# Reshaping a Nanobody Surface Against ApaG

Target, ApaG from bacteria: MNTSSLGDNIQIHIETAYLNEQSDPEAHRYVFSYHITITNHNSFPVQLISRRWVITDGNEQIQEVMGEGVVGEQPVIQPGESYSYTSGTVLPTEVGSMQGHYAMVSEALGEFIAPIPPFTLALPNALH

Starting nanobody, the binder, with each chain numbered sequentially: EVQLVESGGGLVQAGGSLRLSCVASGIIYSGDFMAWYRQPPGNERDWVATIMGGLPLYADSVKGRFTVSRDNAKNTLYLQMNSLEPEDTATYYCWDLQRNIWGQGTLVTVSS

This is the structural model for those sequences.
Amino acid sequence: MNTSSLGDNIQIHIETAYLNEQSDPEAHRYVFSYHITITNHNSFPVQLISRRWVITDGNEQIQEVMGEGVVGEQPVIQPGESYSYTSGTVLPTEVGSMQGHYAMVSEALGEFIAPIPPFTLALPNALH
Amino acid sequence: EVQLVESGGGLVQAGGSLRLSCVASGIIYSGDFMAWYRQPPGNERDWVATIMGGLPLYADSVKGRFTVSRDNAKNTLYLQMNSLEPEDTATYYCWDLQRNIWGQGTLVTVSS
């Protein structure tokens, strides 16, 4: 079974925000939140098991984060349904990016990867 | 439903210490992205401290005096407040950023 095709039916939408109060530019600390919505377009339930993040800052330094679940949960997402959560990260630069994947399982067809497309973390005025 | 309940507030003399607790109920979660805010009497709510993945962040006004920490086994967020000043008088709230929920607050009064 080609398990990579199962991930093609997992839609991932991401909204980010800069958390100004928690940030300190003089200390090179830039705090961001991200709100992720995961929609299961497969015809069967899927369960999120773990995540892996690759975080790249504006100096091209890379940090990897791995863990079971998201926000302490391993949700089962029914066909056509969505699951949302919010988390955050700290960058030493005003701009950076995140990408990665969720490891998921379908009881009928086994384990597969849902890729998370790269997205940007930036201050509202970082492009000026 | 997840609910946050703060405790540990009270009356303390300037220079004293208090430890606030925020217990999460309803579900088991990591609580890796949580914060403390405070609202002084007659003023707006101000950020105090955040803990994110074990990384503590502090407002300048409390840096060096307050310590935020998390005990995942007890599902509890702590704020250790040392060298308290009258300007620290406020209702203290915990905030779970991951779920955007707030506790009901615990009052801290620092007298001179």

All structures and binding outcomes below were computed from modelled interfaces, not measured, so whether any of these designs really binds is unknown.

## Trial 1: Tyr29, Phe33 and Thr50

Three binder changes were made to the parent, the best design so far, which here was the starting nanobody: Tyr29 to Asn and Phe33 to His in CDR1, and Thr50 to Ile in CDR2. Predicted affinity decreased sharply, and the parent stayed. In the parent, Phe33 packed against the target's Leu19, Ser87 and Gly88, while Tyr29 and Thr50 made only slight contacts. The variant could not be placed reliably, so its own contacts are unknown. One plausible factor is that histidine, more polar than phenylalanine, suited Leu19 less well.

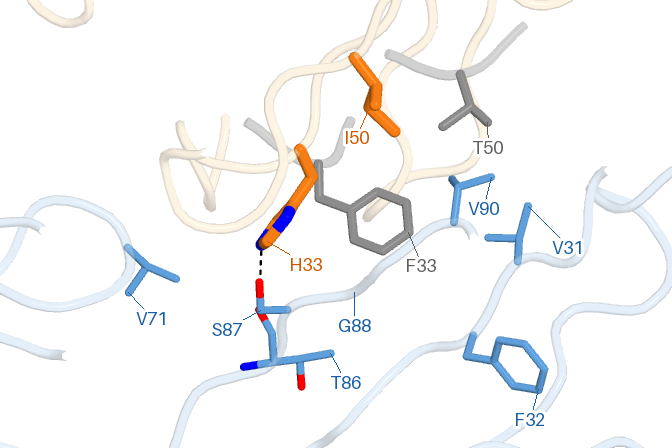
Close-up of Phe33 to His and Thr50 to Ile, with the old side chains gray, the new ones orange and target residues including Val31, Ser87 and Gly88 blue. Dashes in these pictures mark polar contacts in a single prediction; the text goes by what most predictions agree on, which may be fewer bonds.

## Trial 2: Phe33 and Gln98

The changes were Phe33 to Lys in CDR1 and Gln98 to Ile in CDR3. The pair was predicted to bind far worse, so neither was kept. Phe33 had its packing on target Leu19, Ser87 and Gly88 to lose, and Gln98 had packed on target Val71 and Thr86. No trustworthy arrangement of the variant emerged to show what replaced them. Lysine's positive charge was probably a poor match for the nonpolar Leu19, though the share of each change is unresolved.

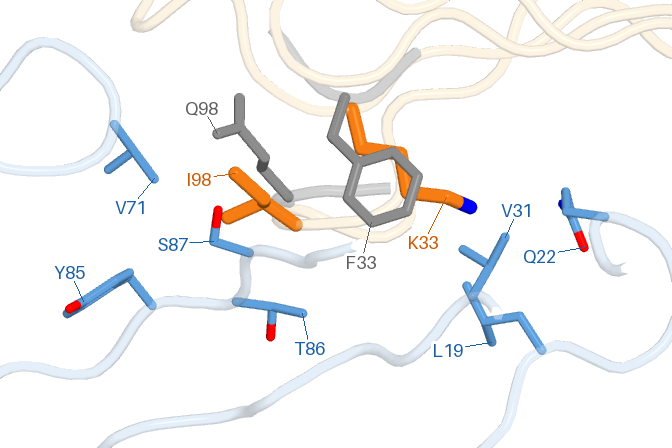
Close-up of Phe33 to Lys and Gln98 to Ile, the variant laid onto the earlier design's pose, near target Leu19, Val71 and Thr86.

## Trial 3: Phe33 and Met52

Here Phe33 became Leu and Met52, in CDR2, became Phe. The change was predicted to weaken binding, and the parent was retained. Met52 had packed on target Val31, Gly88, Thr89 and Val90, beside the patch covered by Phe33. Both new side chains are hydrophobic, so greasy character alone was evidently not enough. With the variant's position uncertain, the contacts cannot say which replacement did more harm.

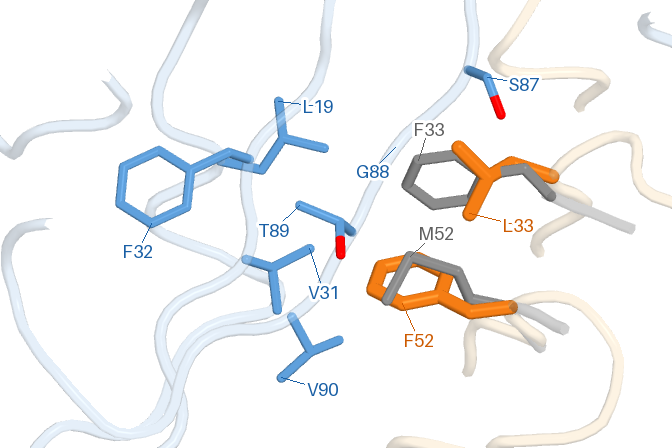
Close-up of Met52 to Phe and Phe33 to Leu, the variant laid onto the earlier design's pose, near target Leu19, Val31, Gly88 and Val90.

## Trial 4: Ile28, Phe33 and Gln98

The changes were Ile28 to Thr, Phe33 to Tyr and Gln98 to Gly. Predicted affinity was essentially unchanged, and the parent stayed in place. Residue 28 had no steady target contact before or after. Tyr33 still packed on target Gly88 but no longer on Leu19 or Ser87, and Gly98 kept only a faint contact with Thr86. Tyrosine's retained aromatic ring may have helped offset the lost packing, but the three changes were not separated.

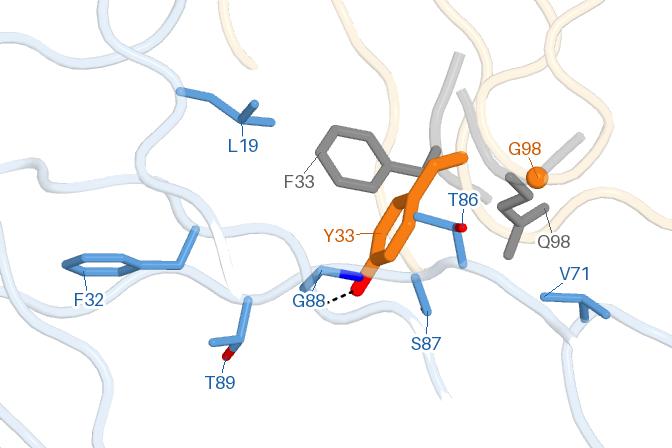
Close-up of Phe33 to Tyr and Gln98 to Gly near target Leu19, Val71, Thr86 and Gly88.

## Trial 5: Phe33 and Arg99

Phe33 was changed to Ser and Arg99, in CDR3, to His. The modelled interface deteriorated, and the parent was kept. Arg99 had formed a salt bridge with target Glu73 and a side-chain hydrogen bond to the backbone of Val71; Phe33 had supplied packing around Leu19. The new contacts could not be read with confidence. Serine's small, polar side chain probably could not replace phenylalanine's packing, but the change at 99 may also have contributed.

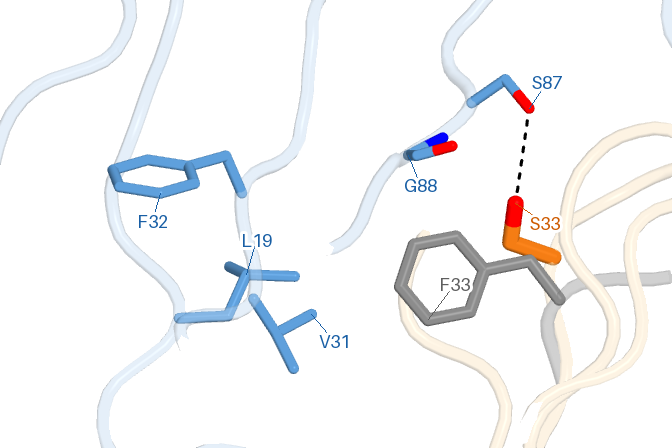
Close-up of Phe33 to Ser near target Leu19, Val31, Ser87 and Gly88.

## Trial 6: Thr50 and Tyr58

Two CDR2 changes came together: Thr50 to Leu and Tyr58 to Val. The outcome was level with the parent, which was not replaced. Leu50 packed on target Gln22, where Thr50 had made only a light contact. Val58, however, gave up Tyr58's marginal contact with Arg29, and the unchanged Gln98 stopped packing on Thr86. The gain at 50 may have been balanced by these losses.

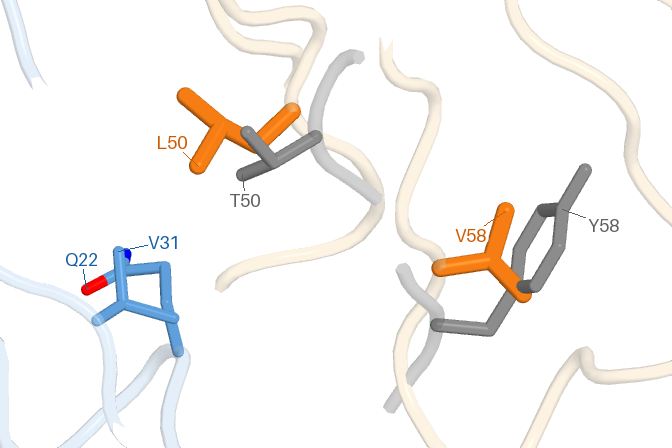
Close-up of Thr50 to Leu and Tyr58 to Val, with target Gln22 and Val31 drawn.

## Trial 7: Phe33

This trial made one change, Phe33 to Gly. It was predicted to bind worse, and Phe33 remained in the parent. The phenylalanine had packed on target Leu19, Ser87 and Gly88, whereas glycine has no side chain with which to do so. Although the variant's pose was uncertain, the single change ties the predicted loss to this position. The missing hydrophobic bulk is the likely reason.

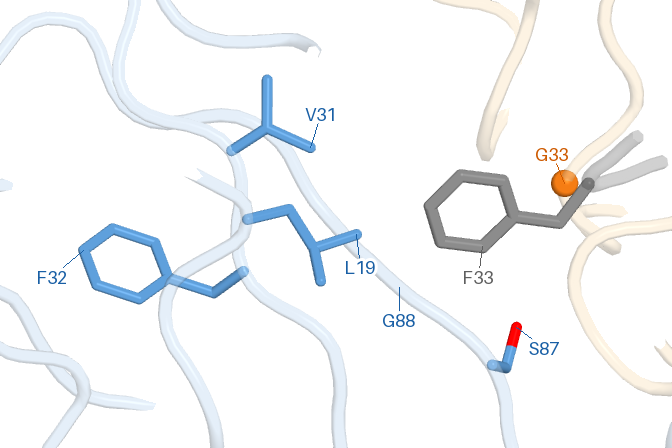
Close-up of Phe33 to Gly near target Leu19, Val31, Ser87 and Gly88.

## Trial 8: Ile27, Leu97 and Gln98

The changes were Ile27 to Val, Leu97 to Val and Gln98 to Asp. Predicted affinity hardly moved, and none was carried forward. Residue 27 had no steady contact in either design. Val97 kept a slight touch on target Thr86 but lost those to Leu19 and Ser33. Asp98 still packed on Val71 but not on Thr86. Binder Asp60 also no longer sat close to the like-charged target Asp24, a possible offset to the lost contacts.

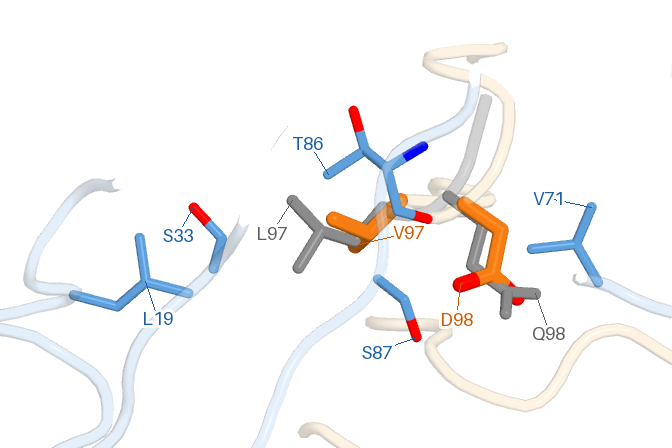
Close-up of Gln98 to Asp and Leu97 to Val near target Leu19, Ser33, Val71 and Thr86.

## Trial 9: Gly54, Leu55 and Gln98

Gly54 became Ala and Leu55 became Thr in CDR2, while Gln98 became Asn in CDR3. The modelled interface improved greatly, and all three changes were carried into a new parent. Asn98 kept its packing on target Val71 and formed two hydrogen bonds with Thr86, one between backbones and one from its side chain to the target backbone. Meanwhile Thr55 lost Leu55's packing on Val90, and Met52 lost its packing on Val31. The new polar contacts at 98 may explain the gain, but the trial did not isolate them.

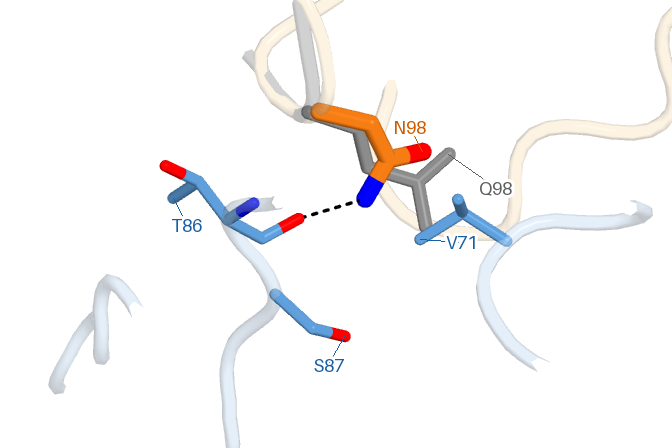
Close-up of Gln98 to Asn near target Val71, Thr86 and Ser87.

## Trial 10: Ala54 and Asn98

Ala54 was returned to Gly, and Asn98 was changed to His. Predicted affinity decreased, so the parent kept Ala54 and Asn98. His98 packed on target Val71 and Tyr85 and kept a side-chain hydrogen bond to the backbone of Thr86, but the backbone-to-backbone bond was gone. Asp32 and Met52 gained packing on Val71 and Val31. The lost hydrogen bond may have mattered, yet the mixed contacts do not settle the result.

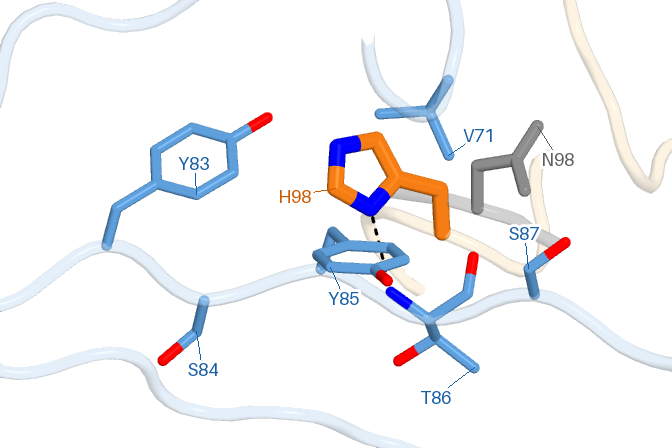
Close-up of Asn98 to His near target Val71, Tyr85 and Thr86.

## Trial 11: Phe33, Tyr58 and Asn98

The changes were Phe33 to Leu, Tyr58 to Arg and Asn98 to Thr. Together they were expected to reduce affinity severely, and the parent stayed. Leu33 packed only on target Ser87, and Thr98 packed on Thr86 without the hydrogen bonds of Asn98. Arg58 touched Arg29 only lightly, as Tyr58 had. Elsewhere, Arg99 lost its salt bridge with Glu73. Like charges at binder Arg58 and target Arg29 may have added to the cost, but no single change can be blamed.

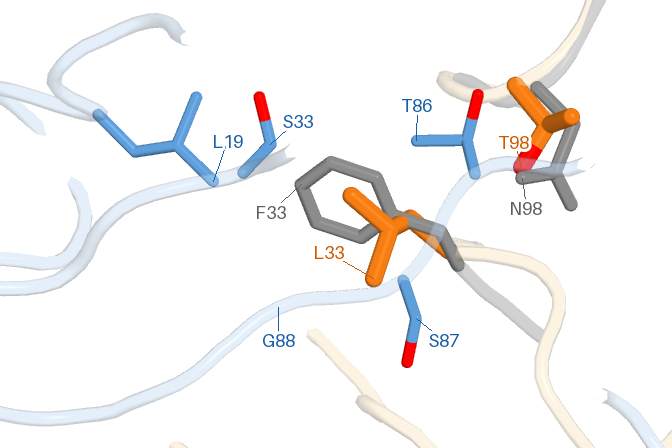
Close-up of Phe33 to Leu and Asn98 to Thr, the old binder laid onto the new pose, near target Leu19, Thr86, Ser87 and Gly88.

## Trial 12: Met52

Only Met52 was changed, to Thr. The variant was predicted to bind worse, and Met52 stayed. In the parent it had packed on target Gly88, Thr89 and Val90; Thr52 made only glancing contact with Gly88 and Val90. Since nothing else was altered, the loss belongs to this substitution. Threonine's polar hydroxyl group was probably less suited than methionine's side chain to packing here.

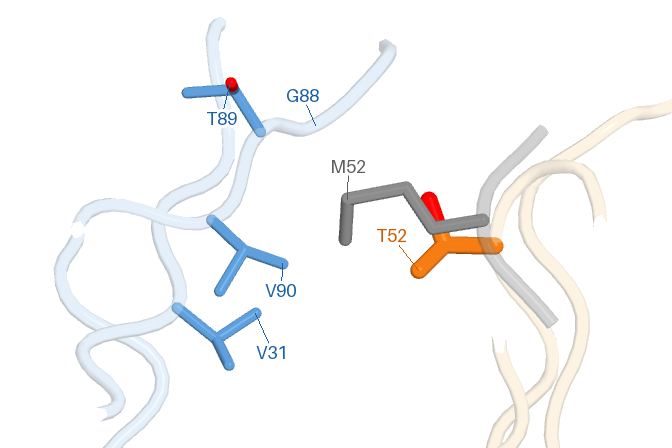
Close-up of Met52 to Thr near target Val31, Gly88, Thr89 and Val90.

## Trial 13: Asp32 and Met52

Asp32, in CDR1, became His, and Met52 became Ile. The modelled interface deteriorated, leaving the parent unchanged. His32 lost Asp32's light contacts with target Val71 and Ser87. Ile52 made only weak contacts with Val31, Gly88 and Val90, although Leu97 gained packing on Thr86. Looser packing at 52 is a reasonable explanation, but the change at 32 came with it.

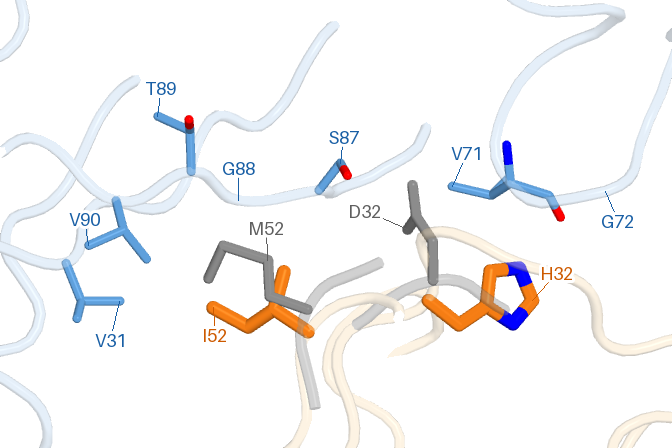
Close-up of Met52 to Ile and Asp32 to His near target Val31, Val71, Ser87 and Val90.

## Trial 14: Ile27 and Leu97

Ile27 was changed to Thr and Leu97 to Glu. This was predicted to weaken binding, and both original residues stayed. Thr27 lost a slight contact with target Glu73. Glu97 kept a faint touch on Thr86 but lost those to Leu19 and Gln22. A negatively charged side chain was probably a poor fit beside nonpolar Leu19, though the two changes were not tested apart.

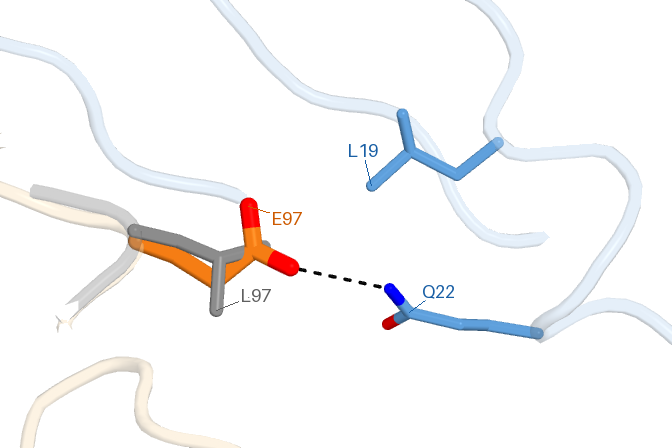
Close-up of Leu97 to Glu near target Leu19 and Gln22.

## Trial 15: Asp32 and Met52

Asp32 became Trp, and Met52 became Thr. Predicted affinity fell steeply, and the parent was retained. The parent's Asp32 had only brushed target Val71 and Ser87, while Met52 had packed on Gly88, Thr89 and Val90. The model gave no dependable view of the new contacts. Thr52 alone had already been predicted to bind worse; tryptophan's much larger side chain may have added to the problem.

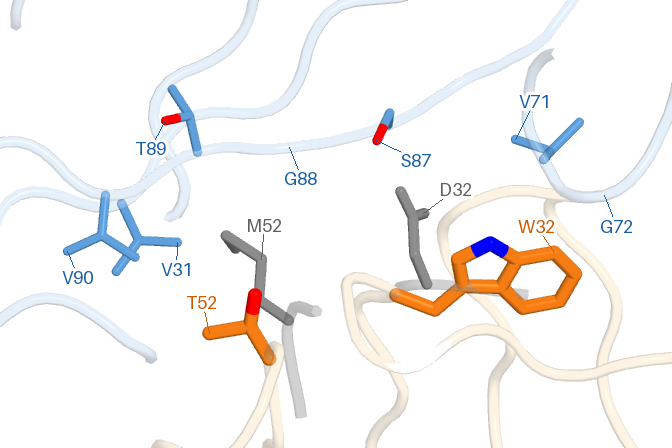
Close-up of Met52 to Thr and Asp32 to Trp near target Val31, Val71, Ser87 and Val90.

## Trial 16: Met52

Met52 was changed to Val, with nothing else altered. The variant was predicted to bind better, and Val52 entered the new parent. It still packed on target Gly88, Thr89 and Val90. Around it, binder Phe33 gained packing on target Ser33, Tyr37 a hydrogen bond to Gln22, and Arg99 a side-chain hydrogen bond to the backbone of Val71. Valine is close to threonine in size but nonpolar, which probably suited this patch.

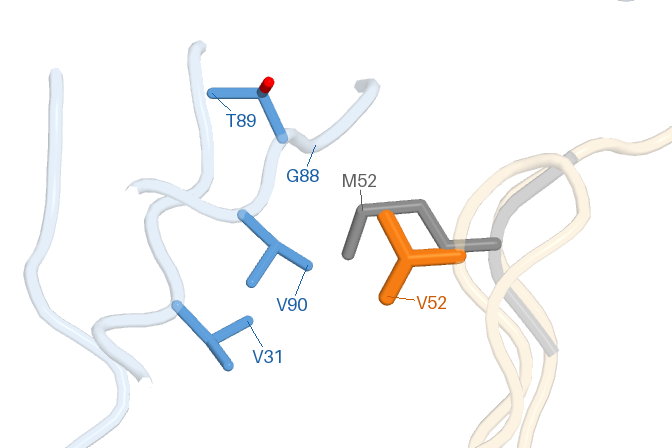
Close-up of Met52 to Val near target Val31, Gly88, Thr89 and Val90.

## Trial 17: Leu57 and Arg99

Leu57, in CDR2, became Ile, and Arg99 became Tyr. Together they were expected to enhance affinity, and both were carried forward. Ile57 packed on target Arg29 and also on Val90. Tyr99 gave up Arg99's salt bridge with Glu73 and its bond to the Val71 backbone, but hydrogen-bonded to Glu73. Phe33 shifted its packing towards Gln22 and Val31 and away from Ser33 and Ser87. The added hydrophobic contact at 57 may have helped, but the credit cannot be divided.

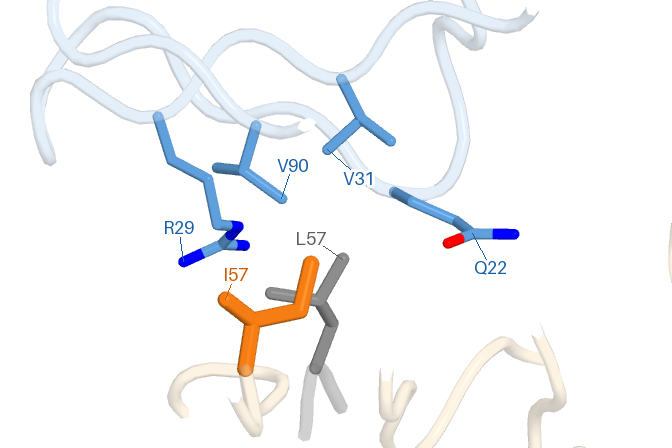
Close-up of Leu57 to Ile near target Gln22, Arg29, Val31 and Val90.

## Trial 18: Tyr99

Tyr99 alone was changed to Ile. Predicted affinity decreased, and Tyr99 stayed. Ile99 had no steady target contact, and the hydrogen bond to Glu73 disappeared. Tyr37 also lost its hydrogen bond to Gln22, and Ile57 its packing on Val90, despite new contacts from Phe33 and Thr50. Isoleucine's side chain cannot hydrogen-bond, a likely reason for the loss.

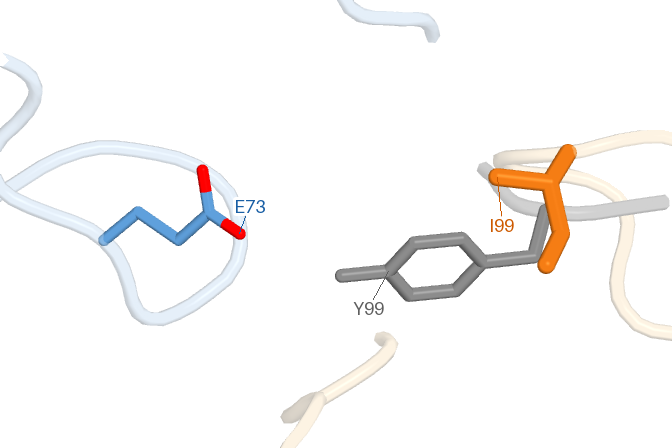
Close-up of Tyr99 to Ile near target Glu73.

## Trial 19: Tyr29, Ile57 and Trp95

The changes were Tyr29 to His, Ile57 to Tyr and Trp95 to Leu. The variant was predicted to bind far worse, and the parent was kept. His29 and Tyr57 preserved the contacts of the residues they replaced, while Leu95 lost only a slight touch on target Gln22. Elsewhere, Tyr37 lost its hydrogen bond to Gln22 and Trp47 its packing on Arg29. These losses may have contributed, but they do not fully explain so large a drop.

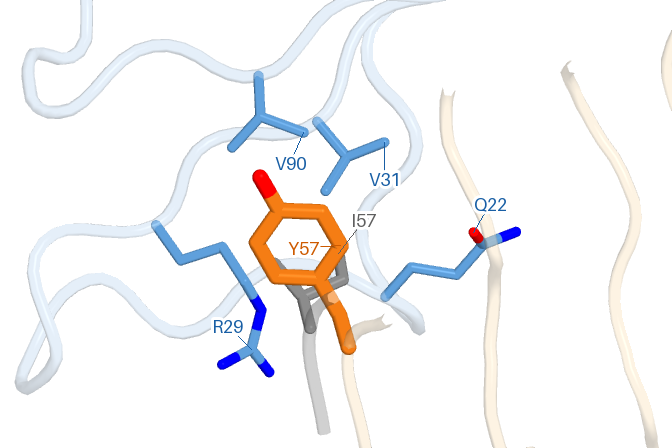
Close-up of Ile57 to Tyr near target Gln22, Arg29, Val31 and Val90.

## The final design

The best design overall was the parent formed in Trial 17, predicted to bind far better than the starting nanobody. It carries Val52, Ala54, Thr55, Ile57, Asn98 and Tyr99.

Final nanobody: EVQLVESGGGLVQAGGSLRLSCVASGIIYSGDFMAWYRQPPGNERDWVATIVGATPIYADSVKGRFTVSRDNAKNTLYLQMNSLEPEDTATYYCWDLNYNIWGQGTLVTVSS

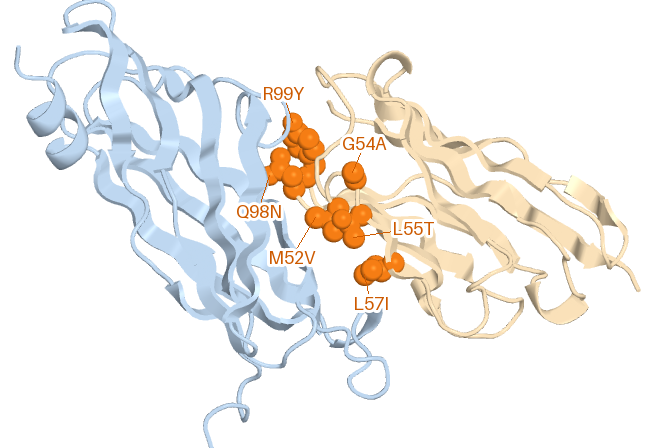
The whole final complex, with the target pale blue, the binder pale orange and the side chains that differ from the start shown as orange spheres.

## What ApaG wants from a binder

The predictions favor a hydrophobic centre. Phe33 sits on target Leu19, Gln22, Val31 and Gly88, and removing its side chain was costly by itself. Leu, Ser, Lys and His also did poorly there, always alongside other changes; Tyr came out level in a mixed trial. At 52, compact, nonpolar Val was favored over Met, and Met over polar Thr. Ile and Phe looked unhelpful, though neither was tested alone.

Around that centre, the predictions favor polar side chains that can reach specific partners. Asn98 packs on Val71 and bonds to the Thr86 backbone, while Tyr99 bonds to Glu73. Tyr99 clearly outperformed Ile, but its advantage over Arg was never isolated. Ile57 suits Arg29 and Val90, with its own benefit equally unseparated. Tyr37 and Trp47 meet Gln22 from the framework and were never varied.

The sensible cautions are to avoid emptying position 33, putting a polar Thr at 52, or losing the hydrogen-bonding group at 99. More tentatively, keep Leu97 free of negative charge and leave Asp32 in place, since its replacements were tested only in company.